A nanobody against an aldehyde-activating protein, mutation by mutation

The starting design was a 113-residue nanobody that used all three of its CDR loops and part of its framework to sit against an aldehyde-activating protein from Hydrogenophaga. All structures and binding effects described here came from computation, not experiment.

Target sequence: MKSFTGGCLCGAIRYEITAEAGPSRICWCRDCQKISSNGTVNVIFPSDAIQITGAPGQHEKTADSGNTVTRRFCPSCGSQLFSDSSGRPGLTVVRVGTLDEPSAVRPTTNIWVASAPSWACVDPSLEQFEGAPVVAPQPKT

Starting binder sequence: DVQLVESGGGLVQPGGSLRLSCAASESLSSNALMAWYRQGPGEQRELVAVIFSDDDAYYADSVKGRFTISRDNAKNMVYLLMSNLRPEDTAVYYCNRDGYEPWGQGTQVTVSS

Structure prediction before any mutation:
Amino acid sequence: MKSFTGGCLCGAIRYEITAEAGPSRICWCRDCQKISSNGTVNVIFPSDAIQITGAPGQHEKTADSGNTVTRRFCPSCGSQLFSDSSGRPGLTVVRVGTLDEPSAVRPTTNIWVASAPSWACVDPSLEQFEGAPVVAPQPKT
Amino acid sequence: DVQLVESGGGLVQPGGSLRLSCAASESLSSNALMAWYRQGPGEQRELVAVIFSDDDAYYADSVKGRFTISRDNAKNMVYLLMSNLRPEDTAVYYCNRDGYEPWGQGTQVTVSS
Repeated sequence: MKSFTGGCLCGAIRYEITAEAGPSRICWCRDCQKISSNGTVNVIFPSDAIQITGAPGQHEKTADSGNTVTRRFCPSCGSQLFSDSSGRPGLTVVRVGTLDEPSAVRPTTNIWVASAPSWACVDPSLEQFEGAPVVAPQPKT
Repeated sequence: DVQLVESGGGLVQPGGSLRLSCAASESLSSNALMAWYRQGPGEQRELVAVIFSDDDAYYADSVKGRFTISRDNAKNMVYLLMSNLRPEDTAVYYCNRDGYEPWGQGTQVTVSS
């Protein structure tokens, strides 16, 4: 059984995850830039596999899609830890940098690269998406 | 440009089995996760199972040991094998990629005697 551990900078929030890691992506959307001052390196896990000790703060924002995005952080030190979207019930994004061993997860994709600032180092050997990691079909009229 | 079409639902007695299928219109990114969700009458849509890039899977506690998610990358298919079905498994089942809209019509599973 795979497990991961992590927490915030000050130690007030800790977590343990007992599941395989889902996709790991670097998100360059403007919200991610505001929380990380860069692309945000994320990994997806089932929400029920994450056990949290401590009391994270929360911030909600309604995206243009109508989905509510909830971001959880340490109120003592400010570390960003998790995000959830109402469009992905049962799945939670974890900030890879808060893992005790961040090298246990390897990002393979850059997303929302159209929003990346001109100085961003976006690894050209990784799969890239201008926006979300989908290509929508053209409707036929 | 990926379209997902669910099939394989139906009426089944308690203890029975069904195999749901999800056809994708083209190959998925190696980073895509595929999930089955279900929504019962008057309930919120809930996660049932997730398959990550290969054979790694996660199951909701309510279905663990009874349901199996799998994929066939050569055919662009994702499956949900449901066994030992119970009345509380009655729901519309949806296949979904990474939580992106729109959600499809789903496939109805009804478990009743």

Residues are numbered sequentially along each chain, not by an antibody scheme. In CDR1, binder N31 hydrogen-bonded to target T108, and binder L33 lay against target P23 and L91. In CDR2, binder F52, D56 and Y58 covered a patch around target E20 and P46. In CDR3, binder D98 formed a salt bridge with target R25, while binder R97 and Y100 met the target loop around P133. Framework residues Y37 and L47 rested on target P89 and G90.

The first variant, Y58L+G99L, was predicted to be a far worse binder. In the starting design, which served as the baseline, binder Y58 lay across target A19, P46 and A49, and binder G99 just grazed target G87 and R88. The variant could not be placed reliably, so its contacts were unknown. Losing the aromatic ring or replacing a small, flexible glycine could each have been responsible.

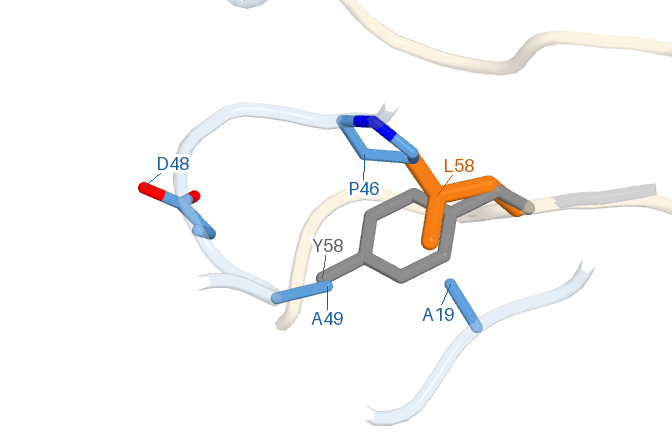
Y58L, with the variant laid onto the earlier design's pose, showing the old side chain in gray, the new one in orange and target A19, P46, D48 and A49 in blue. Each close-up shows one of several predicted models, with close polar atoms joined by dashes; the text goes by what most predictions agree on, which may be fewer bonds.

Our model suggested that Y58N+Y100F probably hindered recognition of the target. The shorter binder N58 kept target P46 but no longer reached A19 or A49. Binder F100 retained the tyrosine's contacts with target P133 and V134 and added A132. Reduced coverage at position 58 seemed the likelier cost, although neither mutation was tested alone.

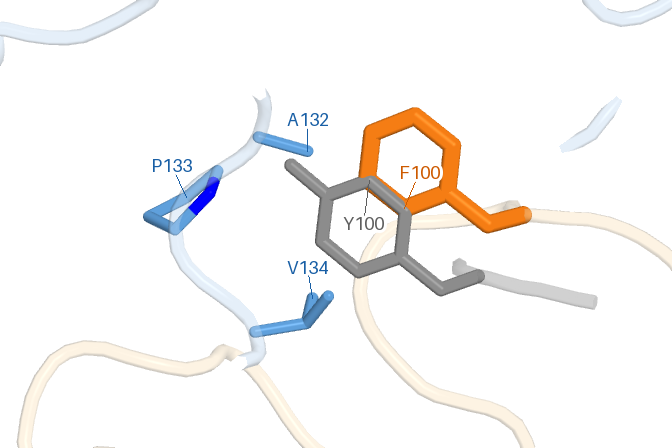
Y100F beside target A132, P133 and V134.

In the prediction, placing Y100R in the baseline was unfavorable to binding. Binder Y100 had rested against target P133 and V134, whereas arginine only brushed these residues and V135. Proline and valine offer a nonpolar surface, which presumably suited a flat ring better than a flexible, charged chain.

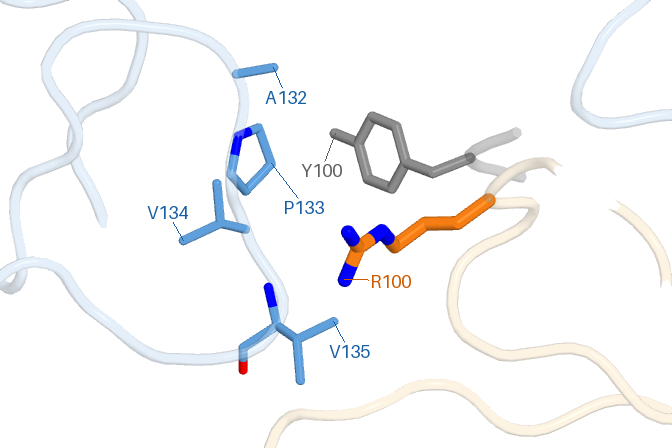
Y100R beside target A132, P133, V134 and V135.

N31R+D98Y came out as a much weaker predicted binder, and the baseline stayed as it was. The mutations replaced binder N31, which had hydrogen-bonded to target T108, and binder D98, the partner of target R25. No dependable arrangement of the complex emerged. Tyrosine cannot form that salt bridge, and a new arginine near target R25 might have been repelled, but the two effects could not be separated.

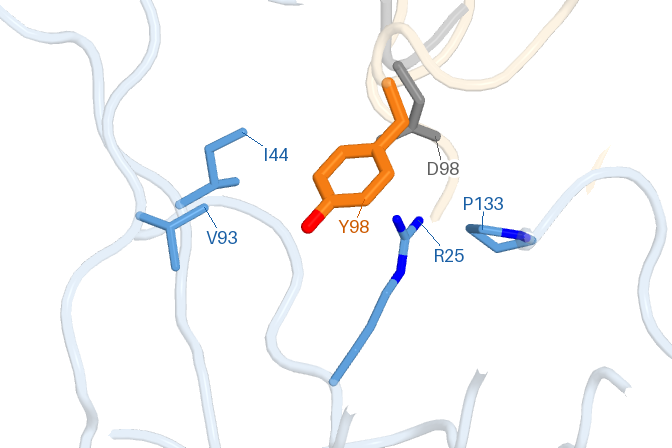
D98Y with target R25, I44, V93 and P133.

Modelling indicated that Y58H+P102Q enhanced recognition of the target, and this variant became the baseline. Binder H58 gave up the tyrosine's contacts with target A19 and A49, stayed against P46 and gained a hydrogen bond to D48. Histidine offers a compact ring with polar nitrogens, a plausible match for a proline beside an acid. Binder position 102 made no lasting target contact before or after, which pointed toward H58 without proving it responsible.

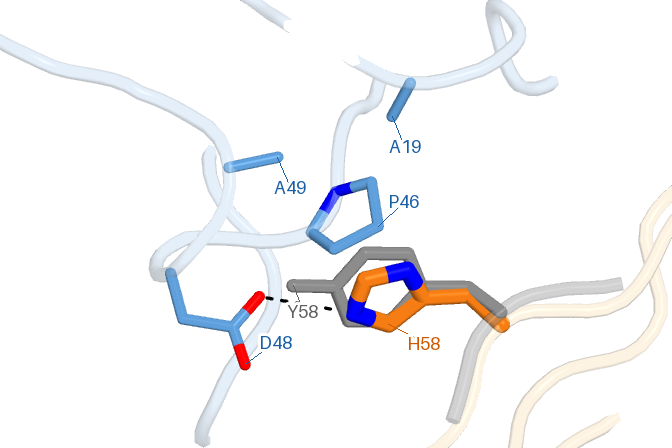
Y58H with target A19, P46, D48 and A49.

Added to this baseline, F52M+D98L was computed to be strongly unfavorable to binding. Binder F52 had covered target A21, G22, P23 and P46, while methionine touched E20 and P46. Binder L98 lay against target P23 and L91, in place of the aspartate's salt bridge to R25 and contact with I44. The nanobody shifted, gaining some contacts through CDR1 and CDR2 but pulling binder Y100 off target A132 and P133. The new packing apparently did not repay these losses.

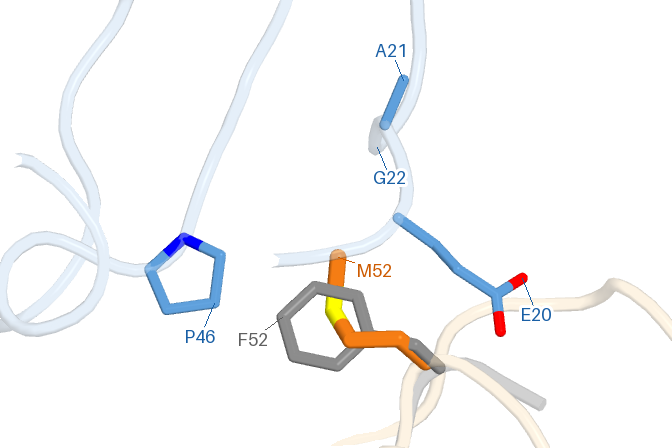
F52M, with the old binder laid onto the new pose, near target E20, A21, G22 and P46.

N31D+D54T was a better binder by prediction, and both mutations were carried forward. In the baseline, binder N31 had only skimmed target P23, R25 and T108. Aspartate settled against P23, formed a salt bridge with R25 and hydrogen-bonded to target T109. It is nearly the same size as asparagine, so its charge was a likely source of the gain, giving R25 an acidic partner alongside binder D98. Binder position 54 had no stable target contact in either form, though an indirect contribution remained possible.

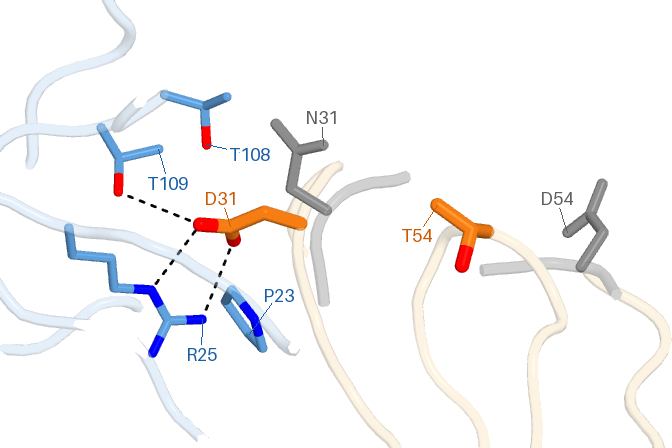
N31D+D54T with target P23, R25, T108 and T109.

Our model suggested that D98E did not appreciably affect recognition, and it was not kept. Binder E98 preserved the salt bridge to target R25 and also touched I44. The site seemed to tolerate a slightly longer side chain that remained acidic.

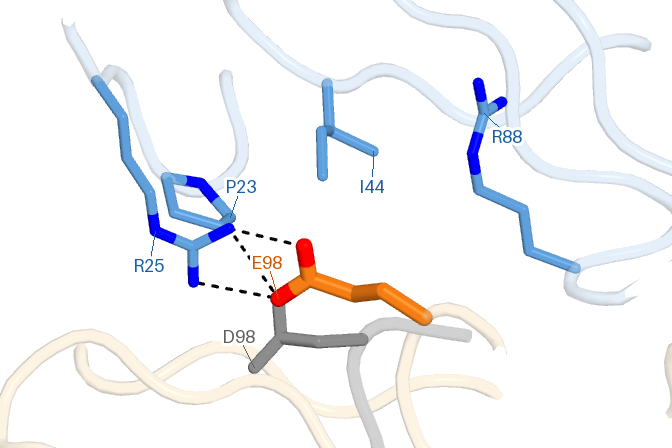
D98E among target P23, R25, I44 and R88.

When placed in the baseline, D98W was highly unfavorable to predicted binding. Tryptophan exchanged the salt bridge for contacts with target I44, F45, P46 and L91, and the nanobody moved. Binder T54 and R97 picked up contacts, but binder D31 lost its hold on target P23, R25 and T109. A single bulky residue thus separated R25 from both of its acidic partners, which probably outweighed the added hydrophobic packing.

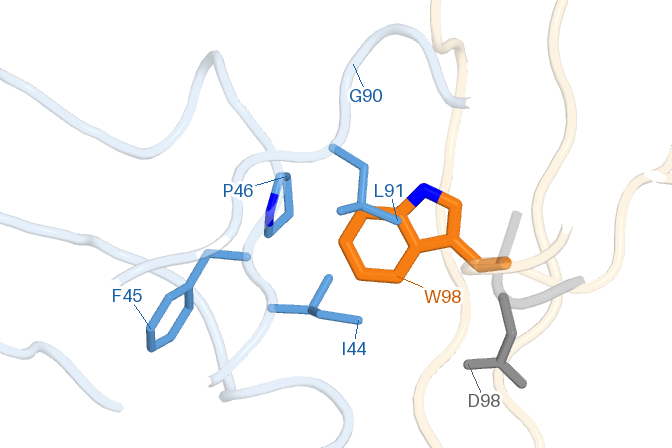
D98W, with the old binder laid onto the new pose, near target I44, F45, P46, G90 and L91.

D31N+H58Y, which restored two starting residues, was expected to bind worse and was set aside. Binder N31 hydrogen-bonded to target T108 in place of the aspartate's contacts with P23, R25 and T109. Binder Y58 kept target P46 and the hydrogen bond to D48, and added A19 and A49, including a hydrogen bond to the A49 backbone. With tyrosine so well accommodated, the lost salt bridge was the likelier explanation. The bond to D48 was also evidently not unique to histidine.

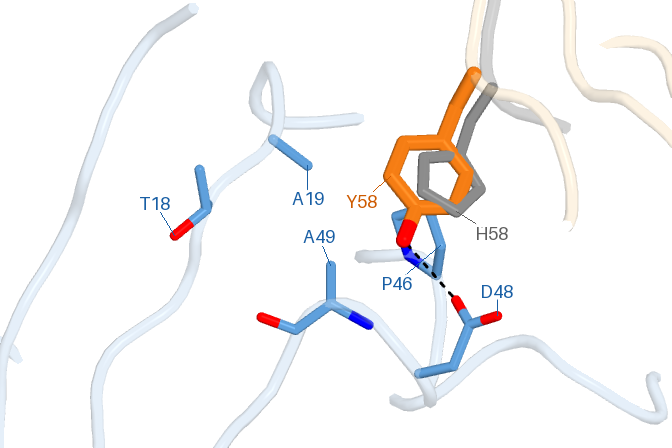
H58Y with target T18, A19, P46, D48 and A49.

According to the model, S30T+L33P left recognition about the same, and the baseline was retained. Binder T30 lost the serine's hydrogen bond to target E127, and binder P33 kept target P23 but not I44 or L91. Elsewhere, binder L47 left target L91, while binder D98 gained a backbone hydrogen bond with target R88. That bond may have compensated, or the lost contacts may have mattered little.

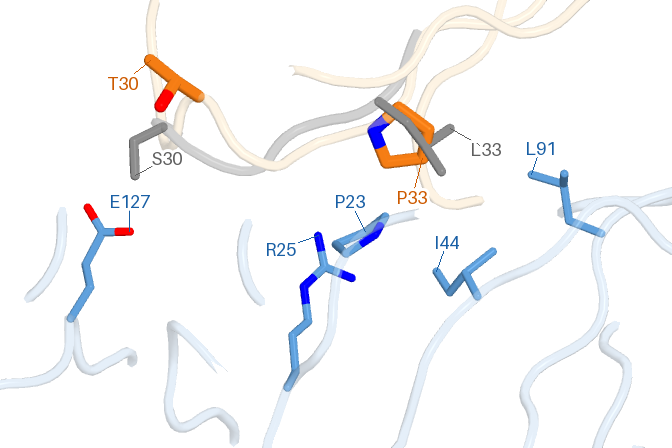
S30T+L33P with target P23, R25, I44, L91 and E127.

A32W appeared inconsequential for computed binding and was not adopted. Binder A32 had scarcely reached target R25, whereas tryptophan leaned on target P133. Binder L47 again lost target L91. There was evidently room for a large ring, but filling it brought no net benefit.

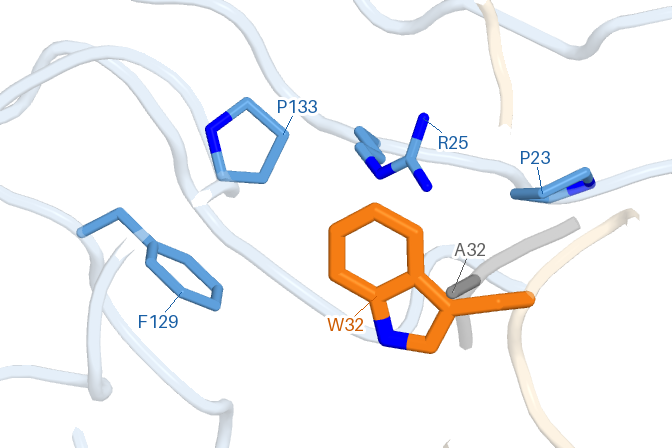
A32W with target P23, R25, F129 and P133.

F52L was predicted to be a neutral change, so phenylalanine stayed. Binder L52 held on to target E20 and G22 but not A21 or P46. Binder D31 also lost target P23 and T109 while keeping its salt bridge to R25, consistent with the charge pair being its most useful interaction.

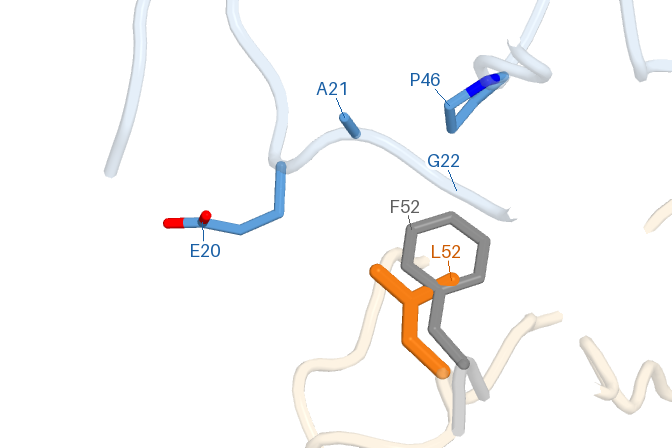
F52L beside target E20, A21, G22 and P46.

Our model suggested that S30R had little effect on recognition, and it too was left out. Binder S30 had hydrogen-bonded to target E127, but arginine found no steady partner. A nearby opposite charge did not guarantee a salt bridge, and the serine's bond again looked dispensable.

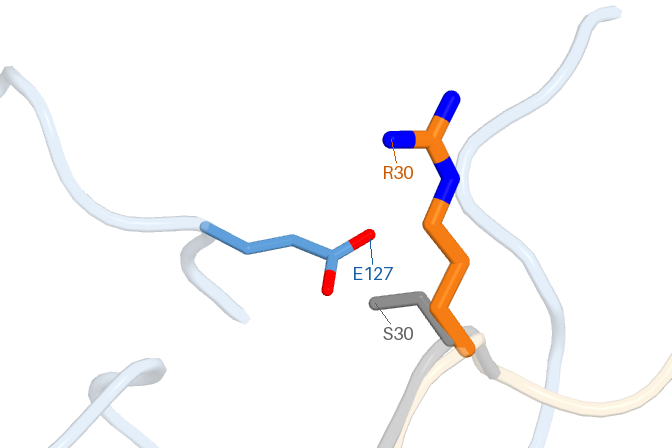
S30R near target E127.

Placed in the baseline, D56Y was favorable to predicted binding and was kept. Binder D56 had sat against target E20, bringing two negative charges together. Tyrosine still touched E20 and extended onto target A19, so it plausibly relieved repulsion while adding packing. Elsewhere, binder V50 gained contact with target L91 and binder D98 gained a backbone hydrogen bond with target R88, while binder F52 lost target E20.

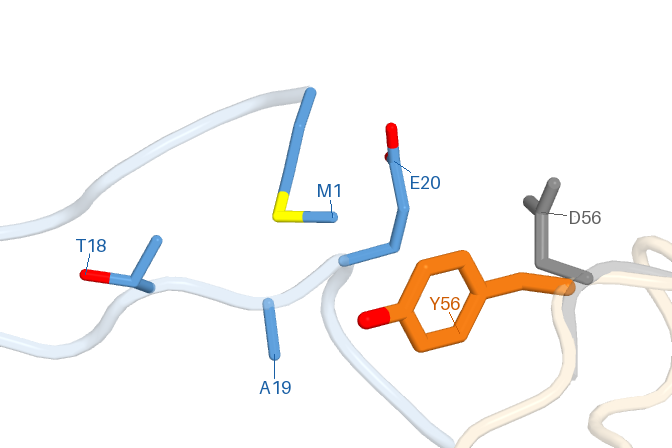
D56Y with target M1, T18, A19 and E20.

This variant was the best design overall. It carried N31D+D54T+D56Y+Y58H+P102Q and was predicted to bind far better than the start, with a confidently modelled interface.

Final binder sequence: DVQLVESGGGLVQPGGSLRLSCAASESLSSDALMAWYRQGPGEQRELVAVIFSTDYAHYADSVKGRFTISRDNAKNMVYLLMSNLRPEDTAVYYCNRDGYEQWGQGTQVTVSS

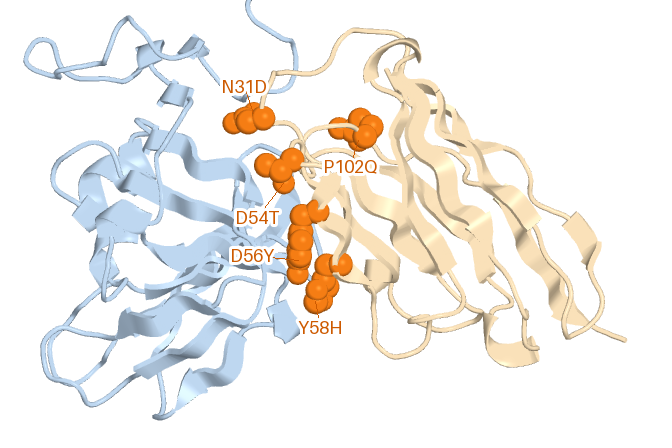
The whole final complex, with the target in pale blue, the binder in pale orange and the side chains that differ from the start as orange spheres.

Above all, the predictions favored acidic side chains around target R25: aspartate at binder position 31, and aspartate or glutamate at 98. They also favored an aromatic ring at binder 100 against target P133 and V134, tyrosine over aspartate at binder 56 beside target E20, and a ring able to hydrogen-bond at binder 58, near target P46 and D48. Nonpolar side chains at binder 33 and 52 covered the target surface around G22 and P23 with some latitude in size, and positions 30 and 32 tolerated the changes tried.

The predictions argued against arginine at binder 100 and an acid facing target E20. Most consistently, they disfavored trading the acid at binder 98 for a hydrophobic or aromatic residue: every variant that did so was computed to bind far worse, even where it made new contacts.